Researcher: The target is the catalytic subunit of molybdopterin synthase, a eukaryotic enzyme that helps make the molybdenum cofactor. Its sequence: MAEAESDRQRAIQSEADSHSGAGMPADHVEISADPLSLDAVVARCHDDGAGAIVTFVGITRNVFEGKKVLKLEYECYVPMAERKLLELCGLVRGRWDITKIAIAHRTGTVPVGESSVIIAVSSVHRKEALEATHYAIDELKATVPIWKKEFFEGGDVWKENAEQRREPLPPPSSL
The starting binder is a minibinder of 68 residues: VSPEDLGWPLQDPNASIATVQKYLVELKELYLIARANAKSEEDRKRVDAQYERHVRLFNLYIARKRAQ

Co-folded model of the target and the binder:
């Protein structure tokens, strides 16, 4: 009971602070050719008024469609990817009352077991951070134009299918 | 045309032609800003080449979608 009332008071104060418009943006976006650091991304979301931080870490798996994956490579036009990531942060804030959000995406080679993307969201209570993080990764994959190439042990599957020129049969987009 | 230009899908292969055409518009806007801010001929050439590469990637995606 006392903790819940304290959390409501902090939420009211946090909302007032976000309306000030005077401070540095609480949104962090990054496109990096270097390995991503979970600790560094999470540190961007720390706030004494936030009772939760939720993270998503996208990791290169060793198999895709029955073939052994050696690595992934990612490429983007950096200014456009950064712009779209900042727009995504705005979409999140339009839907949830969060404290801070940080999104980092790696470019170049991402070997098996390494991370290609880290999202962190902080909020007063866990529900907003959980829901916002889920939305953010789905929306990132749907709307941020980052190219991904998969490299397989038996050769690049992409080249083997070039003659077919058919639309991939991926699952439906999720919101 | 290098082999990496021919086969790179977007992370979400479901992006519509209309969505990618919007990306091309935004790409041009950002390119014109970068081109205007370039301080040397070498920088302008690099900015031009980067733009041309990504235009080619988006156009290849559109062509692939239309060939369905």
């Amino acid at each position: 009971m006392a903790e819940a009332e304290s959390d409501r008071q902090r939420a009211i104060q946090s909302e007032a602070d976000s309306h000030s418009g005077a401070g540095m943006p609480a949104d962090h976006v990054e496109i990096s050719a270097d390995p991503l650091s979970l600790d560094a991304v999470v540190a961007r979301c720390h706030d004494d008024g936030a009772g939760a931080i939720v993270t998503f870490v996208g990791i290169t798996r060793n198999v895709f469609e029955g073939k052994k994956v050696l690595k992934l490579e990612y490429e983007c036009y950096v200014p456009m990817a950064e712009r779209k990531l900042l727009e995504l942060c705005g979409l999140v804030r339009g839907r949830w009352d969060i404290t801070k959000i940080a999104i980092a995406h790696r470019t170049g080679t991402v070997p098996v077991g390494e991370s290609s993307v880290i999202i962190a969201v902080s909020s007063v209570h866990r529900k907003e951070a959980l829901e916002a993080t889920h939305y953010a990764i789905d929306e990132l994959k749907a709307t941020v134009p980052i190219w991904k190439k998969e490299f397989f042990e038996g050769g690049d599957v992409w080249k083997e299918n070039a003659e077919q020129r058919r639309e991939p049969l991926p699952p439906p987009s999720s919101l | 045309v290098s082999p990496e230009d021919l086969g790179w899908p977007l992370q979400d292969p479901n992006a519509s032609i209309a969505t990618v055409q919007k990306y091309l518009v935004e790409l041009k806007e950002l390119y014109l800003i970068a081109r205007a801010n370039a301080k040397s001929e070498e920088d302008r050439k690099r900015v031009d080449a980067q733009y041309e590469r990504h235009v080619r990637l988006f156009n290849l995606y559109i062509a692939r979608k239309r060939a369905q």
Where does the binder sit?

Modeller: On a patch of the target built from the strand residues Glu73 to Glu75 and Trp147 to Glu150, the helix residues Pro79 to Glu87, and the stretch from Leu140 to Ile146. The binder brings an N-terminal loop and two helices. In the loop, Leu10 packs on the target's Pro145 and Trp147, and Gln11 pairs backbone to backbone with Ile146. On helix 1, Leu27 and Leu30 cover Met80, while Glu26 and Glu29 form salt bridges with Lys84 and Arg83. On helix 2, Arg53 and His54 hold Glu75, and Leu57 and Phe58 lie on Trp147.

Researcher: How far can these descriptions be trusted?

Modeller: Every structure and every verdict on binding here is computed, not measured. The starting design is the first baseline, and a mutant replaces it only if the predictions rank it higher.

Researcher: Take P13L/R64Y first. One change is in the loop, the other far along helix 2.

Modeller: Neither Pro13 nor Arg64 has a steady contact with the target in the baseline. The calculation sees no real difference, so the baseline stays. Leu13 now packs on the target's Thr143 and Trp147 and pairs through its backbone with Lys141, and the neighboring Asp12 forms salt bridges with Lys141 and Lys148. But the loop shifts, and Leu10 loses Pro145 while Gln11 loses Lys148. Perhaps the gains and losses cancel. Tyr64 touches nothing steadily.

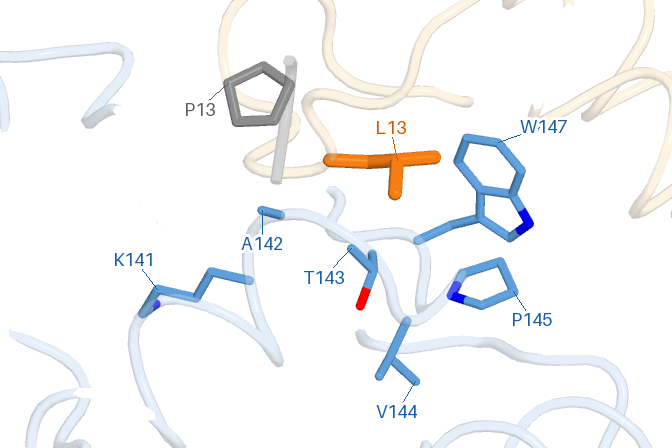
P13L, with the old binder laid onto the new pose: old side chain gray, new one orange, and target residues blue, including Lys141, Thr143 and Trp147. Only one of the repeated predictions is pictured each time, with dashes for its possible hydrogen bonds; some don't hold up in repeat predictions, and the text doesn't count them.

Researcher: Next is Y23F/E29M, both on helix 1. What do the old side chains do?

Modeller: Tyr23 packs on the target's Lys84 and Pro145 and hydrogen-bonds to the backbone of Thr143. Glu29 makes a salt bridge with Arg83. Even so, the mutant comes out level with the baseline, which is kept. Phe23 has no hydroxyl and loses the hydrogen bond, but it still packs on Lys84 and Pro145 and adds Met80. Met29 has no charge to offer Arg83 and hardly meets it. The loop also moves, with new backbone pairings from Trp8 and Pro9, which may make up for what is lost.

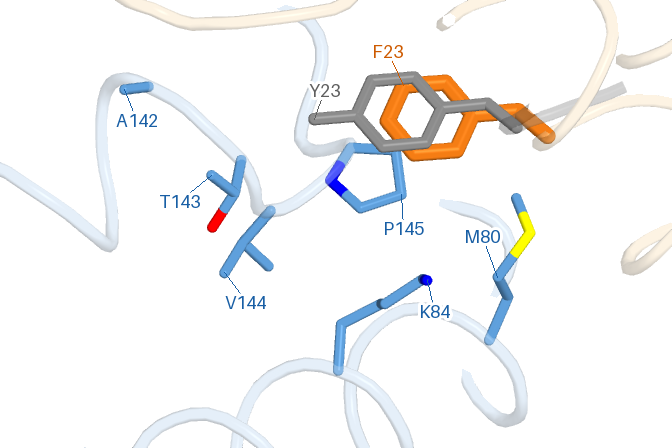
Y23F beside the target's Met80, Lys84, Thr143 and Pro145.

Researcher: And H54Y/R64M, on helix 2?

Modeller: His54 hydrogen-bonds to the target's Glu75 and to the backbone of Tyr77, and packs on Glu75, Cys76 and Tyr77. Arg64 is still idle. No change worth the name is predicted, and the baseline stands. Tyr54 does much the same job: it keeps a hydrogen bond to Glu75, makes another to the backbone of Cys76, and reaches Trp147 as well. Both side chains are aromatic and can hydrogen-bond, which probably explains the tolerance. Met64 finds no partner.

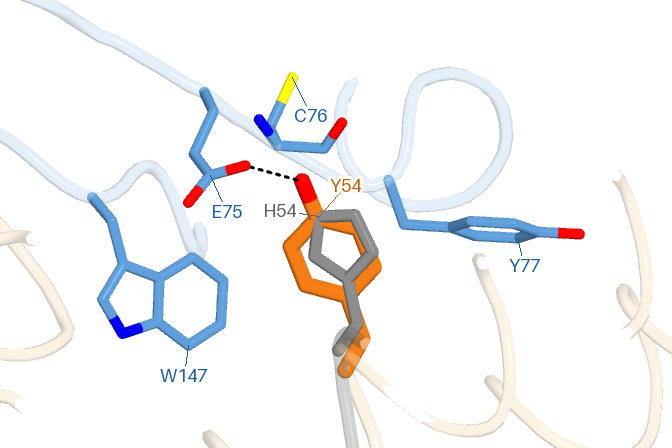
H54Y beside the target's Glu75, Cys76, Tyr77 and Trp147.

Researcher: Now L30W/Q50I. Leu30 is on helix 1 and Gln50 on helix 2.

Modeller: Leu30 packs on Pro79, Met80 and Arg83 of the target, and Gln50 packs on Tyr77. The mutant is strongly disfavored by the calculation, so the baseline stays. The prediction doesn't settle on a reliable placement, so there are no new contacts to read. One possibility is that tryptophan is too bulky for the space leucine fills, but the two changes came together and can't be told apart.

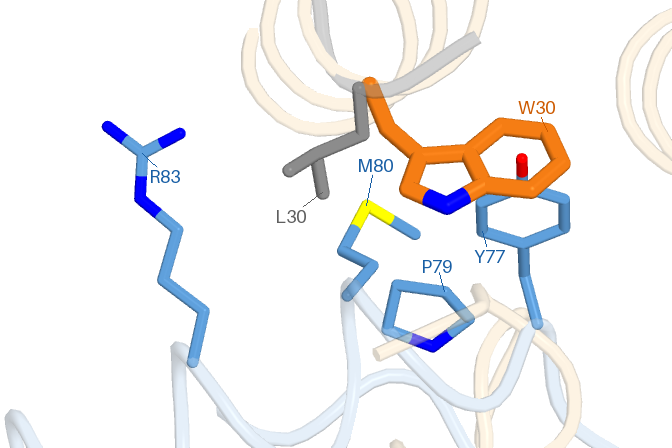
L30W, laid onto the earlier design's pose, near the target's Tyr77, Pro79, Met80 and Arg83.

Researcher: Q11L/L27Y puts a greasy residue in the loop and an aromatic one on helix 1. What is there before?

Modeller: Gln11 pairs with the backbone of Ile146 and packs on Lys148. Leu27 packs on Tyr77 and Met80. This one is a predicted loss, and the baseline is unchanged. The contacts don't explain it well. Leu11 keeps the backbone pairing and gains Tyr74, Lys141 and Ile146, while Tyr27 touches the same two residues as Leu27 did. Phe58, however, no longer packs on Met80. The larger Tyr27 may be crowding that area, though nothing here tests it alone.

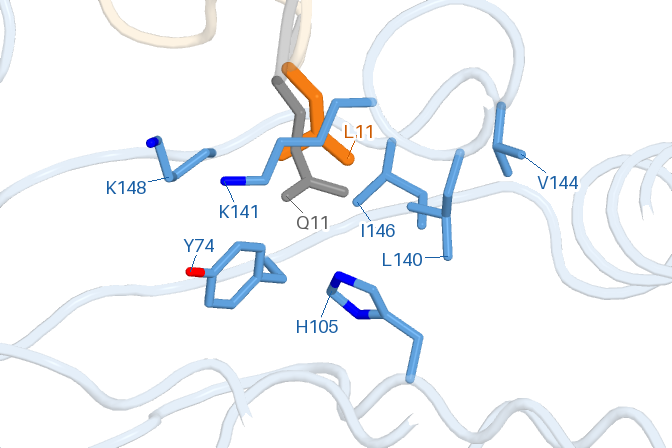
Q11L among target residues including Tyr74, Lys141, Ile146 and Lys148.

Researcher: Then L30R/F58N, which places a charged and a polar residue where two greasy ones were.

Modeller: Leu30 covers Pro79, Met80 and Arg83, and Phe58 packs on Met80, Pro145 and Trp147. By the model, the mutant is far less likely to bind, and the baseline is kept. The binder settles in a different pose, in which Arg30 has no steady contact and Asn58 only hydrogen-bonds to Tyr77. The likely reason is the loss of greasy packing, with a positive charge also placed near the target's Arg83. How much each change costs is unknown.

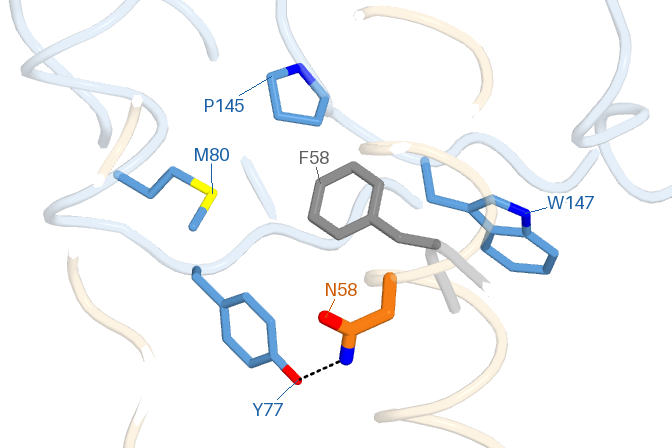
F58N beside the target's Tyr77, Met80, Pro145 and Trp147.

Researcher: What about L57V/K65F, both on helix 2?

Modeller: Leu57 packs on Trp147, and Lys65 has no steady contact. The two designs rank about level, so there is nothing to carry forward. Val57 is smaller but still greasy, and it stays on Trp147. Phe65 touches nothing steadily, which suggests that this position lies outside the interface.

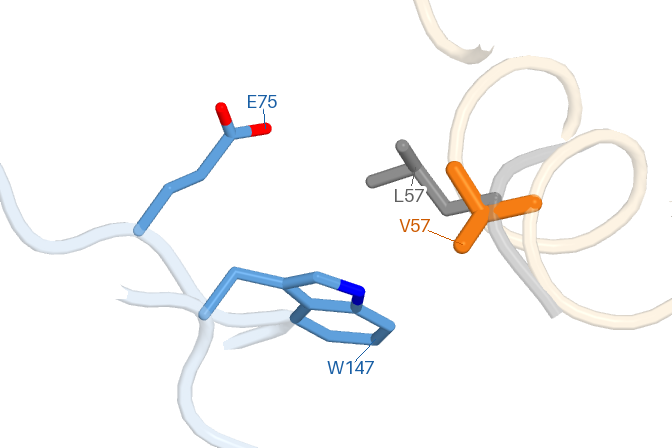
L57V beside the target's Glu75 and Trp147.

Researcher: L57M/F58A alters the same stretch of helix 2. Does position 58 behave like its neighbor?

Modeller: In the baseline, Leu57 is on Trp147, and Phe58 spans Met80, Pro145 and Trp147. The mutant is less likely to bind, by the model, and the baseline remains. Met57 holds Trp147 and adds Glu75, whereas Ala58 has no steady contact at all. The missing aromatic ring is the probable cause, since position 57 keeps its packing.

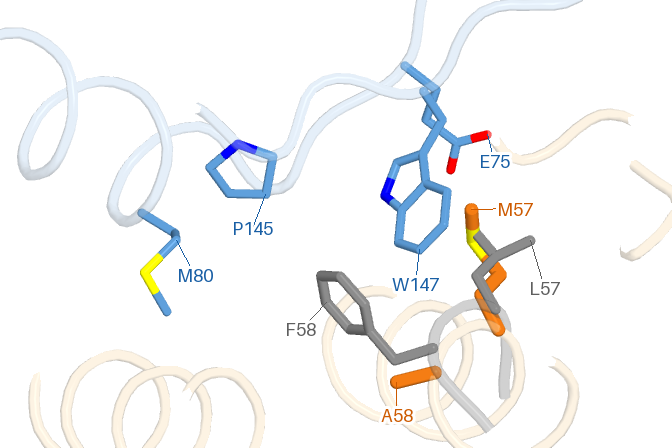
L57M/F58A beside the target's Glu75, Met80, Pro145 and Trp147.

Researcher: Back to the loop with L6E/Q11I.

Modeller: Leu6 makes a hydrogen bond to Trp158 through its backbone, and Gln11 has its backbone pairing with Ile146 and its packing on Lys148. Here the calculation favors the mutant, and it becomes the new baseline. Ile11 keeps the pairing and now packs on Tyr74, Leu140, Lys141, Ile146 and Lys148. Glu6 has no steady contact. A greasy side chain suits the greasy part of that surface, which may be the source of the gain, but L6E is not tested separately.

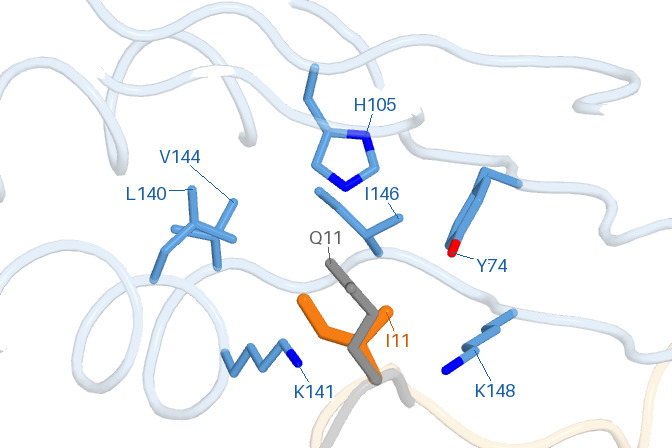
Q11I among target residues including Tyr74, Leu140, Lys141, Ile146 and Lys148.

Researcher: On that new baseline, E26G/K65M. What does Glu26 do now?

Modeller: It forms salt bridges with the target's Arg83 and Lys84, though it also sits near the like-charged Glu87. Lys65 is still free of contacts. A loss is predicted, and the baseline does not move. Gly26 has no side chain and only grazes Met80, so both salt bridges go. That is the likeliest reason, as Met65 also touches nothing.

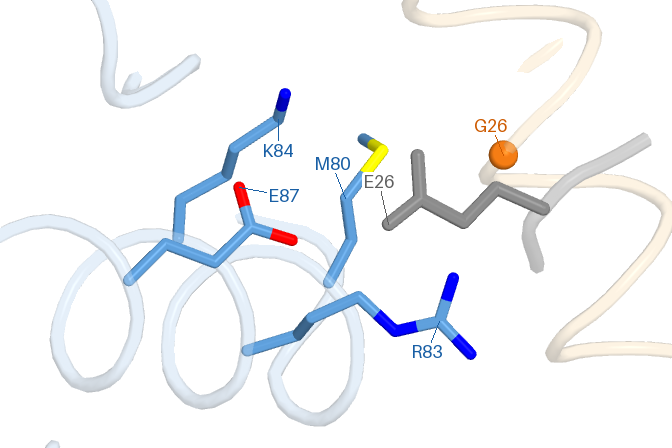
E26G beside the target's Met80, Arg83, Lys84 and Glu87.

Researcher: F58V/Q68S keeps position 58 greasy but makes it smaller. Is that enough?

Modeller: Phe58 still packs on Met80, Pro145 and Trp147, and Gln68, at the C-terminal end, has only slight contact with Glu160. The mutant falls well below the baseline in the predictions and is dropped. Val58 holds Trp147 but no longer reaches Met80 or Pro145, so size seems to matter here as well as greasiness. Ser68 has no contact, and little was there to lose.

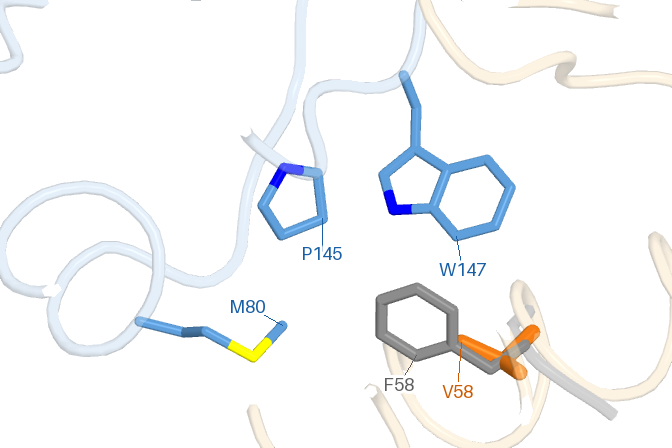
F58V beside the target's Met80, Pro145 and Trp147.

Researcher: Now R53Q/R64A, which takes two positive charges off helix 2.

Modeller: Arg53 packs on Glu75 and forms a salt bridge with it. Arg64, idle in the starting design, has a salt bridge with Glu160 in this baseline. The calculation disfavors the mutant, and the baseline holds. Gln53 is neutral and scarcely meets Glu75, and Ala64 meets nothing. Losing two charge pairs is a plausible cause, but the share of each is unknown.

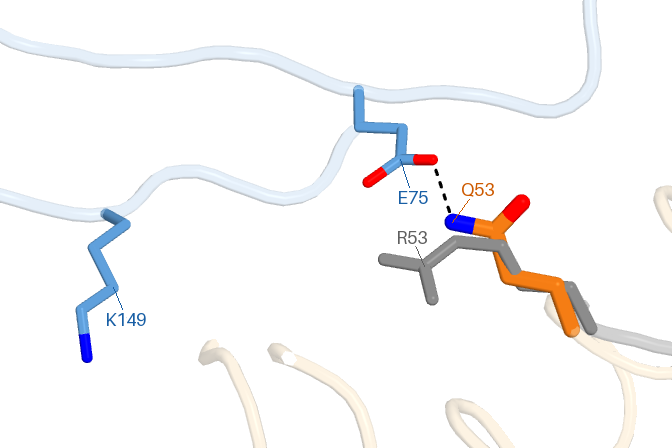
R53Q beside the target's Glu75 and Lys149.

Researcher: D12R/H54R goes the other way and adds two arginines.

Modeller: Asp12 packs on Ala142, and His54 packs on Glu75, Cys76 and Tyr77 with a hydrogen bond to Glu75. A large loss is predicted, so neither arginine is kept. No trustworthy placement comes out, and so the contacts can't say why. Arg12 would bring positive charge close to the target's Lys141, which may hurt, but that is a guess.

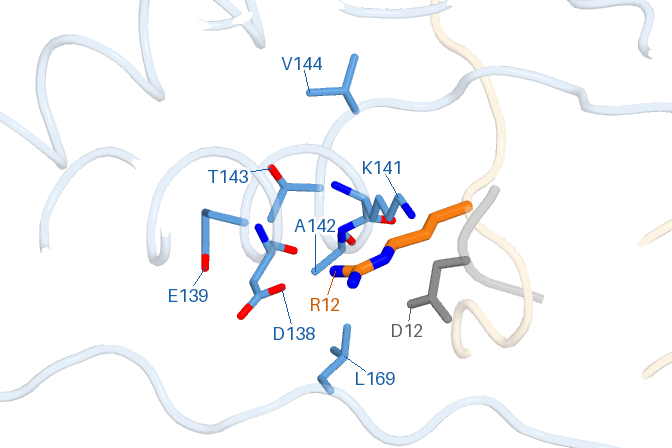
D12R, laid onto the earlier design's pose, near target residues including Lys141, Ala142 and Thr143.

Researcher: P9K/Y23F brings back a change seen earlier, this time with a lysine in the loop.

Modeller: Pro9 pairs with the backbone of Lys148 and packs on Trp158. Tyr23 packs on Met80, Lys84 and Pro145 and hydrogen-bonds to the backbone of Thr143. By the model, this mutant is more likely to bind, and it takes over as the baseline. Lys9 keeps the backbone pairing, and Phe23 packs on Thr143 and Pro145. Nearby, Trp8 now packs on Tyr74 and Lys148, and the backbone of Glu6 bonds to Lys149. The fuller loop contact may be what helps, but which change brings it can't be said.

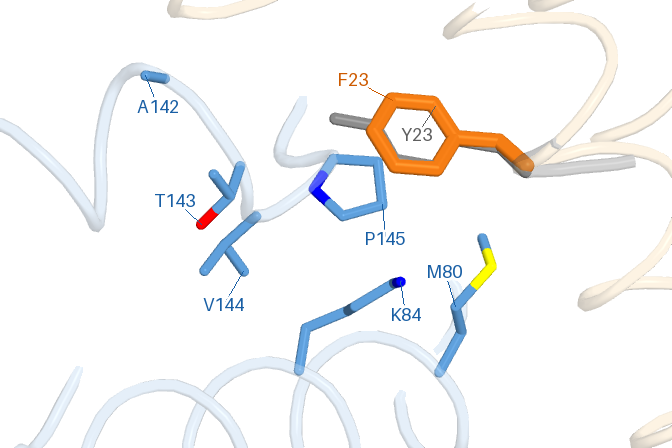
Y23F beside target residues including Met80, Lys84, Thr143 and Pro145.

Researcher: And E6Y/K9E, in the same loop?

Modeller: Glu6 reaches Lys149 through its backbone, and Lys9 pairs with the backbone of Lys148. The prediction barely separates the mutant from the baseline, which stays. Both backbone links survive, and Tyr6 also packs on Trp158 and Leu169. Since the backbone does the steady work at both positions, the side chains may matter less.

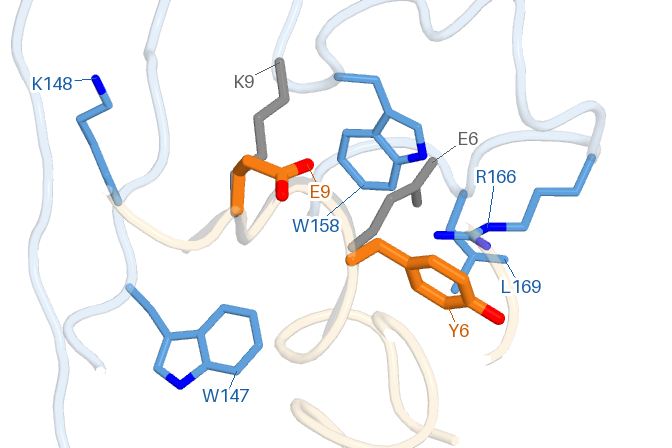
E6Y/K9E, with the old binder laid onto the new pose, beside target residues including Trp147, Lys148, Trp158 and Leu169.

Researcher: Which design is best overall, then?

Modeller: The one carrying L6E, P9K, Q11I and Y23F, which is predicted to be far better than the start. Its sequence: VSPEDEGWKLIDPNASIATVQKFLVELKELYLIARANAKSEEDRKRVDAQYERHVRLFNLYIARKRAQ

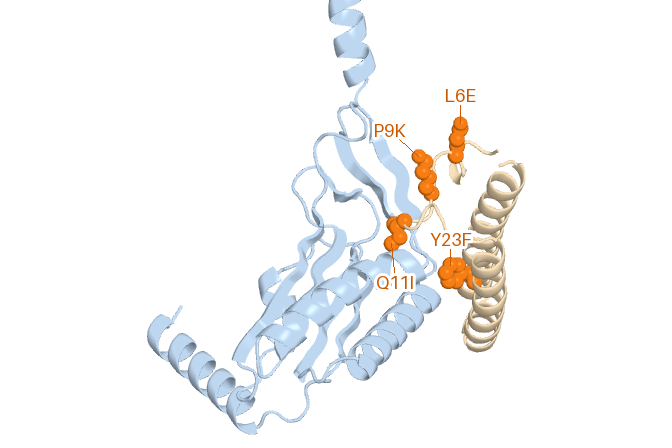
The whole final complex, target pale blue and binder pale orange, with the side chains that differ from the start as orange spheres.

Researcher: What does this target want from a binder?

Modeller: The predictions favor a large aromatic at position 58, over Met80, Pro145 and Trp147: asparagine, alanine and valine all come with losses there. Position 57 needs only something greasy against Trp147. Leucine is the safe choice at position 30, since tryptophan and arginine both appear in mutants that fall far, though each had a partner change.

Charge should match. Glu26 suits Arg83 and Lys84, and Arg53 suits Glu75. Glu29 pairs with Arg83 too, but its loss alongside Y23F costs nothing visible. At position 54, histidine or tyrosine serves, while arginine appears only in a failed pair.

In the loop, isoleucine at 11 is part of a predicted gain. Leucine there came with a loss, but L27Y was present too. Positions 6 and 9 seem to accept varied side chains as long as the backbone links hold, and phenylalanine does well enough at 23. What to avoid is shrinking or polarizing the greasy center, removing the charges that face Glu75 and Lys84, and expecting much from position 65, which never touches the target.